Shaping an antibody against a helical bacterial DNA-binding protein

This site asks a binder to cover nonpolar side chains that lie among charged ones. On the target, a DNA-binding protein from Hyphomicrobiales, the helices present valine, isoleucine and alanine beside lysine, arginine and glutamate. Burying the first group is generally favorable, while burying the second costs energy unless a polar partner replaces the lost water.

The target sequence, possibly one domain of the protein, is: MSETQKLLREIEEFVRVSPMSETTFGRKAVNDGKLVPRLRAGGSVTLEKAADIRRFIAANAATVAGHSPAVSANRDAEITGGAA

The starting antibody Fv, our first baseline, is: VH: EVQLLESGGGLVQPGGSLRLSCAVSGIDIEFSFINWVRQAPGKGLEWIGIIIVLDITVYATWAKGRFTISRDNSKNTVYLQMNSLRAEDTAVYYCARNPGRDRRGRAMGLWGQGTLVTVSS VL: DIQMTQSPSSVSASVGDRVTITCQSSPSIGNSYLSWYQQKPGKAPKLLIYEVSNLQSGVPSRFSGSGSGTDFTLTISSLQPEDFATYYCGGSSGNSLAYTFGGGTKVEIK

Nothing here is measured in a lab: every structure and every outcome is a computed prediction. Residues are numbered sequentially along each chain, and each variant is built on and compared with the baseline, the best design so far.

1. For the variant with heavy-chain E30F and F33Y and light-chain S96F, we'd expect binding to be far weaker than the baseline's. In the baseline, heavy-chain Phe33 in CDR-H1 rests on target Glu13 and Val17, heavy-chain Glu30 grazes target Lys6, and light-chain Ser96 has no stable partner. The variant cannot be placed reliably on the target, so we have no new contacts to read and cannot single out a change. The baseline stays.

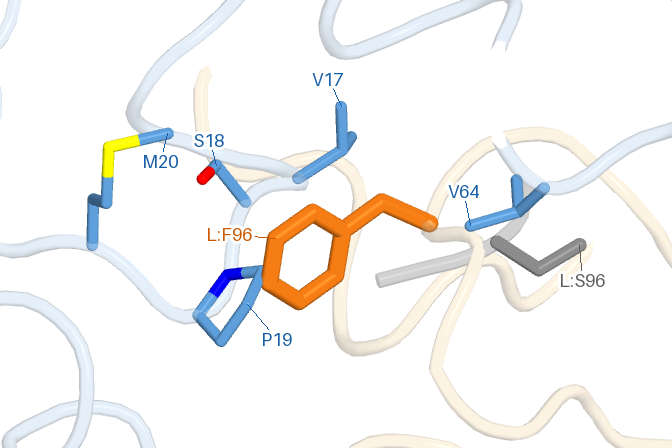
Light-chain S96F is overlaid on the earlier pose, with the old side chain gray, the new one orange, and target Val17, Ser18, Pro19, Met20 and Val64 blue. Only one of the repeated predictions is pictured each time, with dashes for its possible hydrogen bonds; the text counts only contacts that most of the models share.

2. With heavy-chain R101E in place, the binder appears in the model to outbind the baseline. This CDR-H3 arginine sits near target Arg9, pairing two positive charges. The glutamate finds no lasting partner, so the gain probably comes from relieving repulsion. The binder also shifts: light-chain Leu97 gains a backbone-to-backbone hydrogen bond with target Ala61, while heavy-chain Pro99 loses its backbone bond to target Arg16. This variant becomes the baseline.

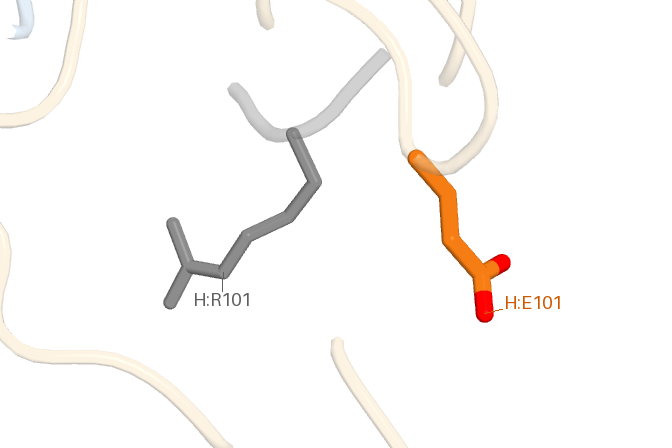
Heavy-chain R101E is shown with the old binder overlaid on the new pose and no target residue close enough to draw.

3. Predicted binding for heavy-chain V53Y and R104Y with light-chain S28Q is far worse than the baseline's. Only heavy-chain Val53, in CDR-H2, starts with a regular contact, against target Glu10. A tyrosine might crowd that spot, but the variant has no dependable pose and the changes are not separated. None is kept.

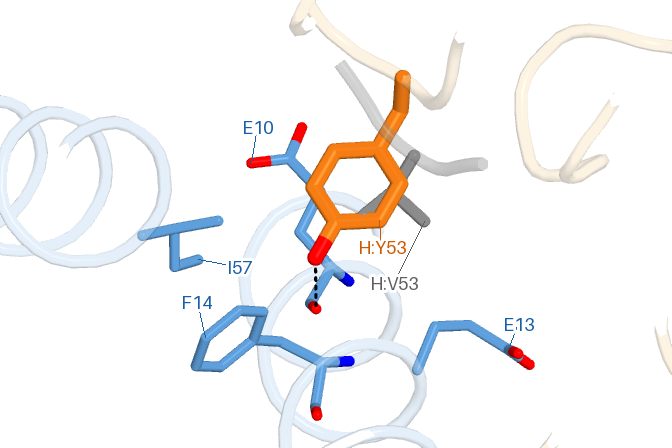
Heavy-chain V53Y is shown with target Glu10, Glu13, Phe14 and Ile57.

4. After heavy-chain L54T, the predicted affinity is much lower. This CDR-H2 leucine lies against target Glu10, Arg54 and Ile57, and with threonine the binder finds no convincing position. Threonine brings a hydroxyl and a branch next to the backbone, either of which may fit poorly here. The baseline keeps its leucine.

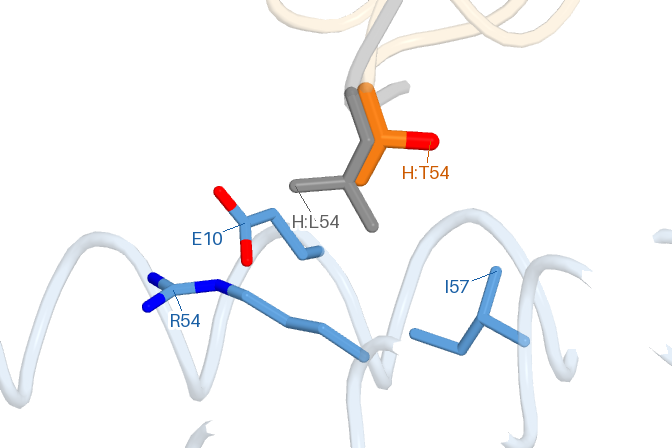
Heavy-chain L54T is overlaid on the earlier pose beside target Glu10, Arg54 and Ile57.

5. For light-chain G94S, the prediction is essentially no effect on binding. The CDR-L3 glycine only brushes target Pro19, whereas serine settles against it. An added contact need not bring an advantage, and the change is not carried forward.

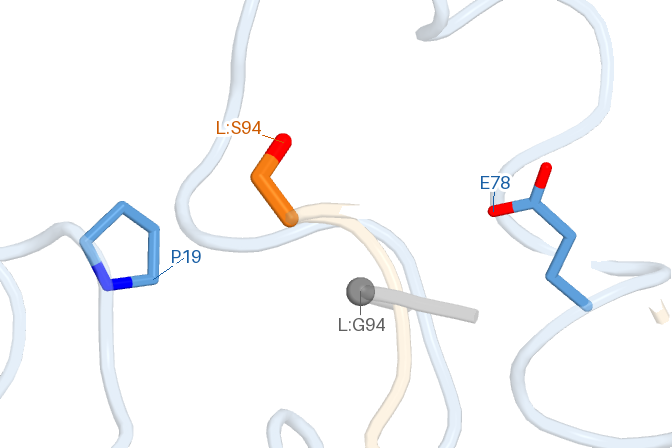
Light-chain G94S is shown with target Pro19 and Glu78.

6. The modelled interaction between the target and the variant with heavy-chain F33Y and I56F and light-chain S28N suffers badly. In the baseline, heavy-chain Ile56 covers target Ile57 and Ala58, heavy-chain Phe33 covers target Glu13 and Val17, and light-chain Ser28 makes no regular contact. Enlarging two packed side chains may spoil the fit, though there is no reliable pose to confirm it. The baseline stands.

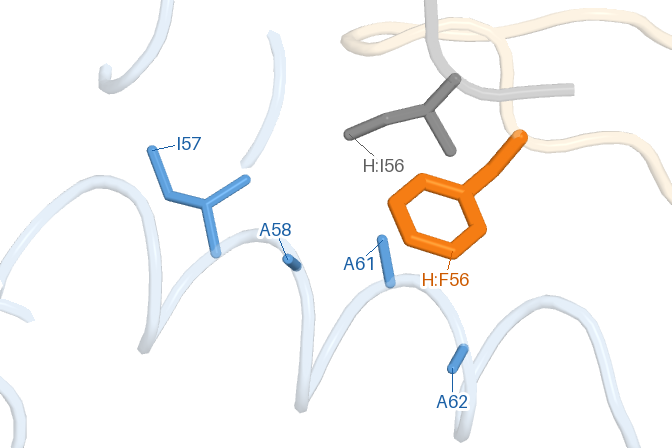
Heavy-chain I56F is shown with target Ile57, Ala58, Ala61 and Ala62.

7. For heavy-chain F33Y alone, we'd expect binding to be weaker than the baseline's. Tyrosine keeps the contacts with target Glu13 and Val17 and adds a hydrogen bond to the Glu13 backbone. However, the binder moves, and light-chain Leu97 loses its backbone bond with target Ala61. Accommodating the hydroxyl seems to cost more than its bond returns, and the change is dropped.

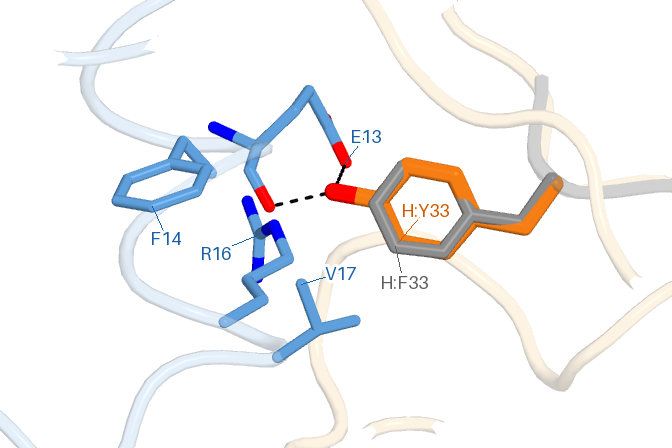
Heavy-chain F33Y is shown with target Glu13, Phe14, Arg16 and Val17, the old binder overlaid on the new pose.

8. With heavy-chain P99I and light-chain S28R and L97D in place, the binder is predicted to fall far short of the baseline. Beforehand, heavy-chain Pro99 leans on target Arg16, light-chain Leu97 sits against target Val17 and Ala61, and light-chain Ser28 is unengaged. Putting aspartate on that nonpolar patch is a plausible cause, but three changes and an uncertain pose leave this unproven. All three are discarded.

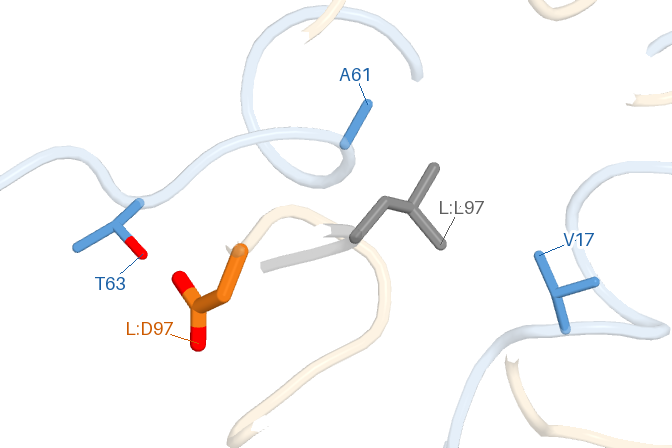
Light-chain L97D is overlaid on the earlier pose beside target Val17, Ala61 and Thr63.

9. Computed binding for heavy-chain F31W and L54F with light-chain P27G is much worse than the baseline's. Heavy-chain Phe31 spans target Met1, Lys6, Arg9 and Glu10, and heavy-chain Leu54 meets that same glutamate. Larger side chains may not fit there, while replacing light-chain Pro27, which has no steady partner, could loosen CDR-L1. No trustworthy pose emerges, and the baseline stays.

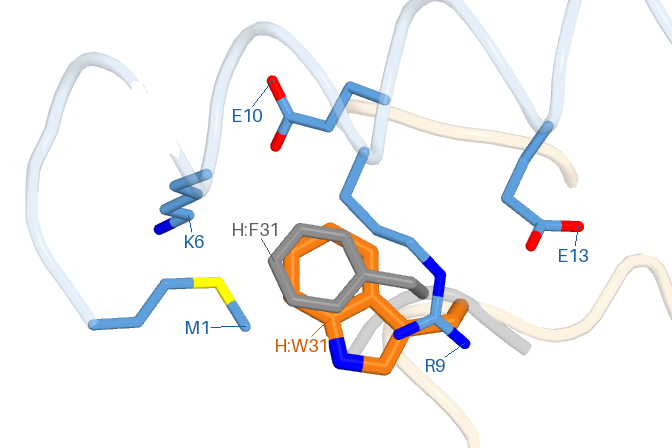
Heavy-chain F31W is shown with target Met1, Lys6, Arg9, Glu10 and Glu13.

10. After heavy-chain G105K, the expected affinity is lower. The CDR-H3 glycine skims target Arg16 and Val17, while lysine holds no contact. As the binder shifts, heavy-chain Ile56 reaches target Ala61, and heavy-chain Val58 and light-chain Ser96 reach target Ala65, but the backbone bond between light-chain Leu97 and target Ala61 disappears. As in variant 7, the new contacts apparently fail to make up for the disturbed fit. Glycine is retained.

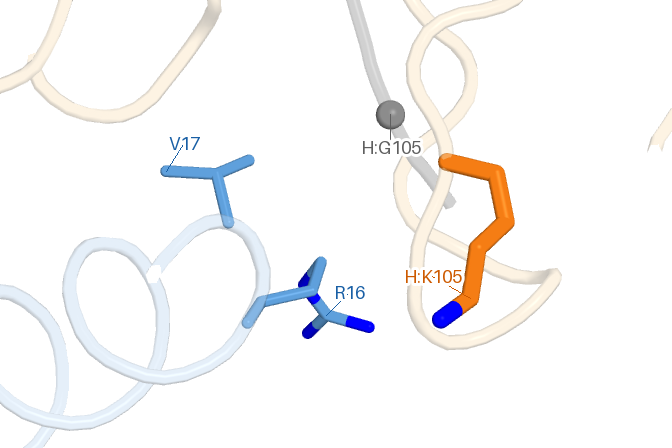
Heavy-chain G105K is shown with target Arg16 and Val17.

11. For heavy-chain F31N and L54V with light-chain S96R, the prediction is sharply reduced binding. All three positions touch the target in the baseline: heavy-chain Phe31 along its first helix, heavy-chain Leu54 at target Glu10, Arg54 and Ile57, and light-chain Ser96 at target Ala62 and Thr63, with a hydrogen bond to the threonine. The variant has no clear placement, and any of the changes could be responsible. None is kept.

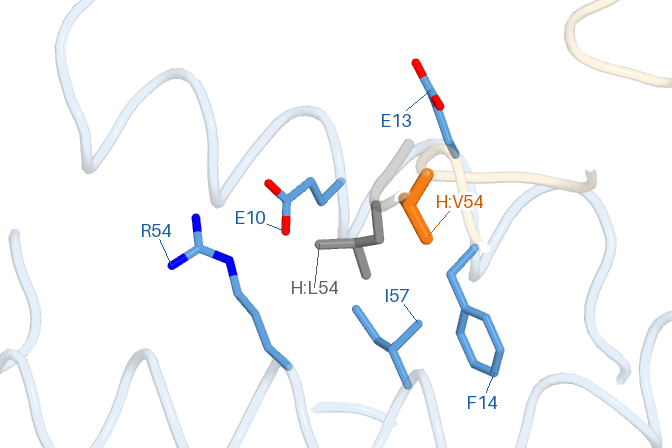
Heavy-chain L54V is shown with target Glu10, Glu13, Phe14, Arg54 and Ile57.

12. The predicted interaction between the target and the variant with heavy-chain F31P and G105S and light-chain S28A suffers greatly. Proline removes the ring that covers target Met1, Lys6, Arg9 and Glu10, and it constrains the backbone. The other two positions start with little or no contact, making F31P the natural suspect, although it is not isolated and the pose is unresolved. The baseline holds.

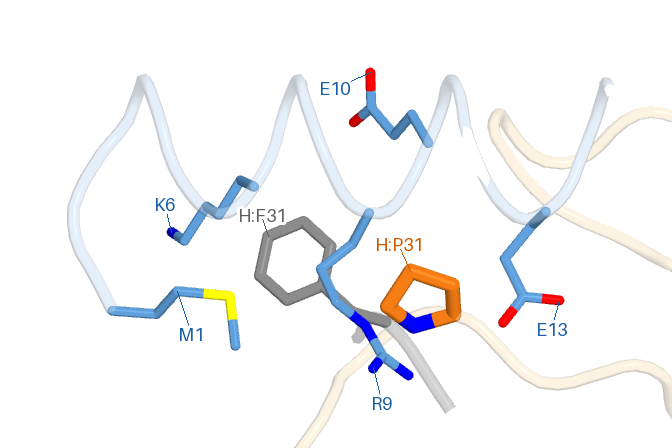
Heavy-chain F31P is shown with target Met1, Lys6, Arg9, Glu10 and Glu13.

13. For the variant with heavy-chain F33L and L54A and light-chain Y33F, we'd expect binding to be far stronger than the baseline's. Heavy-chain Leu33 keeps target Val17 but gives up Glu13, and heavy-chain Ala54 leaves target Ile57 and only grazes Glu10 and Arg54. In CDR-L1, light-chain Phe33 now rests on target Pro19, which the tyrosine merely brushes. Trimming these side chains may let the binder seat better in its shifted pose, but no single change can take the credit. In this setting leucine is dispensable at heavy-chain position 54, so variant 4 may reflect threonine itself or its different neighbors. All three changes enter the baseline.

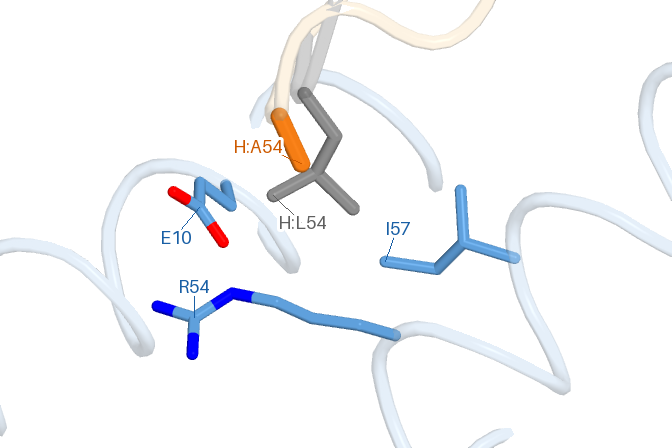
Heavy-chain L54A is shown with target Glu10, Arg54 and Ile57.

14. With light-chain G94S in place, the binder appears in the model to match the new baseline. Serine, like glycine, only skims target Pro19. The pose moves, and packing is lost between heavy-chain Arg106 and target Val17 and between light-chain Phe33 and target Pro19. The contacts do not explain why this costs so little. The baseline is unchanged.

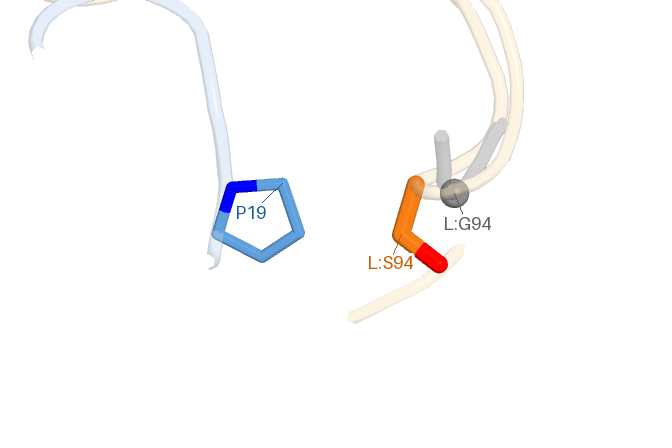
Light-chain G94S is shown with target Pro19, the old binder overlaid on the new pose.

15. Predicted binding for heavy-chain D102L with light-chain G94R and L97D is far worse than the baseline's. Heavy-chain Asp102 and light-chain Gly94 start with only glancing contacts, to target Arg16 and Pro19 respectively, whereas light-chain Leu97 covers target Val17 and Ala61. As in variant 8, a design containing L97D has no reliable pose, which adds to the suspicion that charge is unwelcome there. The changes are dropped.

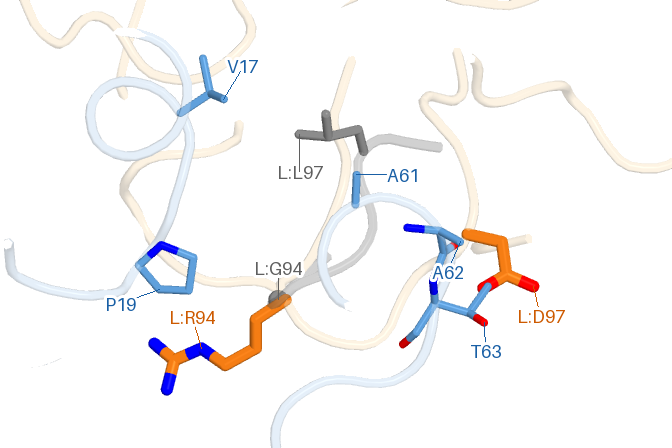
Light-chain L97D and G94R are overlaid on the earlier pose beside target Val17, Pro19, Ala61, Ala62 and Thr63.

16. After heavy-chain A107G and light-chain N95S and Y99F, the computed affinity is much lower. Light-chain Asn95 lightly touches target Pro19, Asn60 and Ala61; in the shifted pose, its serine replacement makes a backbone hydrogen bond to target Thr63 and lies against Val64. Light-chain Ser96 also gains a bond to the backbone of target Ala61. The other two changed positions have no stable contact before or after, so the contacts leave the loss unexplained. The baseline stays.

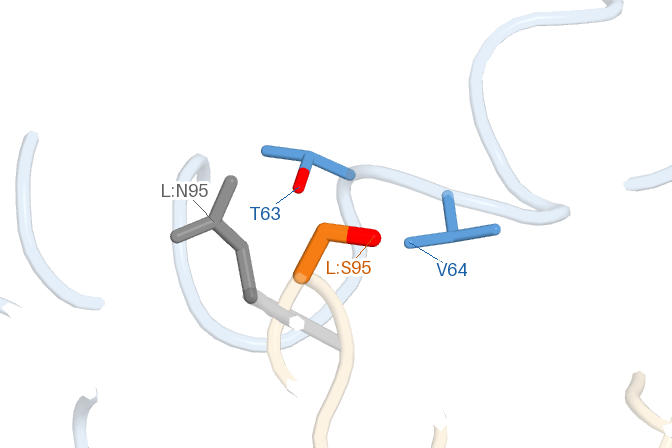
Light-chain N95S is shown with target Thr63 and Val64, the old binder overlaid on the new pose.

17. For light-chain G94S, N95S and Y99F, the prediction is little change in binding. The pose shifts so that light-chain Ser94 meets target Pro19 and heavy-chain Glu101 meets target Arg16. Light-chain Ser95 brushes target Asn60 and Ala62 through Val64, and light-chain Phe99 remains unengaged. Because N95S and Y99F are tolerated here, heavy-chain A107G is the likely problem in variant 16, perhaps by loosening CDR-H3, though G94S could be compensating. Nothing is carried forward.

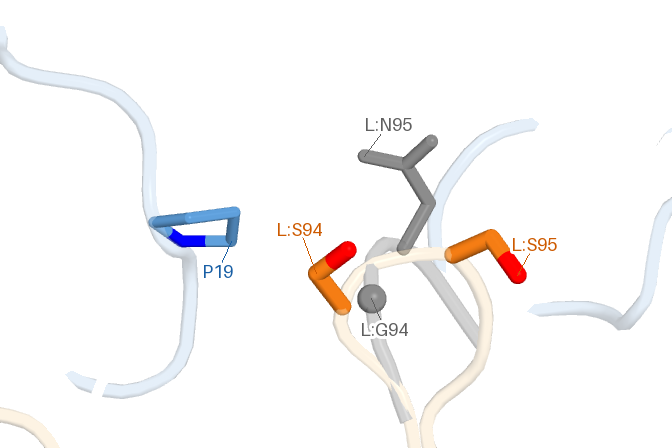
Light-chain N95S and G94S are shown with target Pro19, the old binder overlaid on the new pose.

18. The modelled interaction between the target and the variant with light-chain N54S, G94S and N95S is essentially unaffected. Light-chain position 54, in CDR-L2, has no regular contact with either side chain. With a shift in pose, light-chain Ser94 again rests on target Pro19, and light-chain Ser95 grazes target Asn60 and Thr63. This edge of the interface seems to accept serine without rewarding it, and the baseline stands.

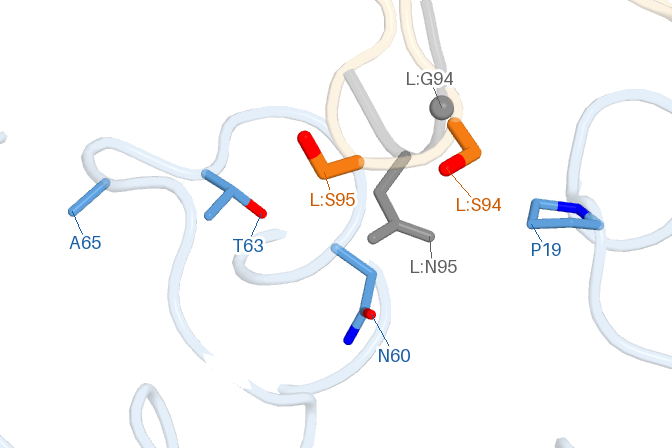
Light-chain N95S and G94S are shown with target Pro19, Asn60, Thr63 and Ala65.

The best design overall is variant 13, carrying heavy-chain F33L, L54A and R101E and light-chain Y33F. Its interface is confidently modelled, and it is predicted to bind far better than the starting antibody.

Its sequence is: VH: EVQLLESGGGLVQPGGSLRLSCAVSGIDIEFSLINWVRQAPGKGLEWIGIIIVADITVYATWAKGRFTISRDNSKNTVYLQMNSLRAEDTAVYYCARNPGEDRRGRAMGLWGQGTLVTVSS VL: DIQMTQSPSSVSASVGDRVTITCQSSPSIGNSFLSWYQQKPGKAPKLLIYEVSNLQSGVPSRFSGSGSGTDFTLTISSLQPEDFATYYCGGSSGNSLAYTFGGGTKVEIK

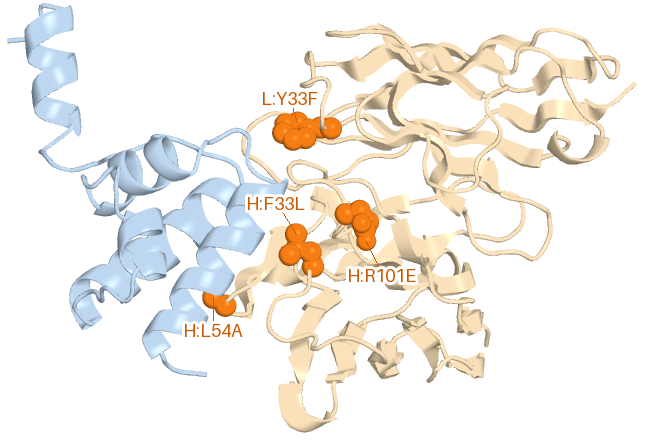
The whole final complex is shown with the target pale blue, the binder pale orange, and the side chains that differ from the start as orange spheres.

For this target, the predictions favor closely fitted nonpolar side chains. Heavy-chain Phe31 lays an aromatic ring across target Met1, Lys6, Arg9 and Glu10. Medium-sized aliphatic residues cover much of the rest: heavy-chain Leu33 and light-chain Leu97 on target Val17, heavy-chain Val53 on target Glu10 and Glu13, heavy-chain Ile56 on target Ile57 and Ala58, and heavy-chain Val58 on target Ala61 and Ala62. Light-chain Phe33 meets target Pro19, and the small light-chain Ser96 meets target Thr63. Alanine is favored at heavy-chain position 54, at least alongside heavy-chain Leu33 and light-chain Phe33.

The favored polar contacts mostly involve backbone. Light-chain Leu97 bonds to target Ala61, heavy-chain Gly105 to target Arg16, and heavy-chain Arg106 to the backbone of target Val17, while heavy-chain Glu30 adds a salt bridge with target Lys6.

In the heavy chain, single changes argue against arginine at 101 near target Arg9, tyrosine at 33, threonine at 54 and lysine at 105. With less certainty, combined changes argue against replacing heavy-chain Phe31 or Ala107, enlarging the packed CDR-H2 residues, or putting aspartate at light-chain position 97. Overall, the predictions favor removing repulsion and trimming side chains over adding bulk or contacts.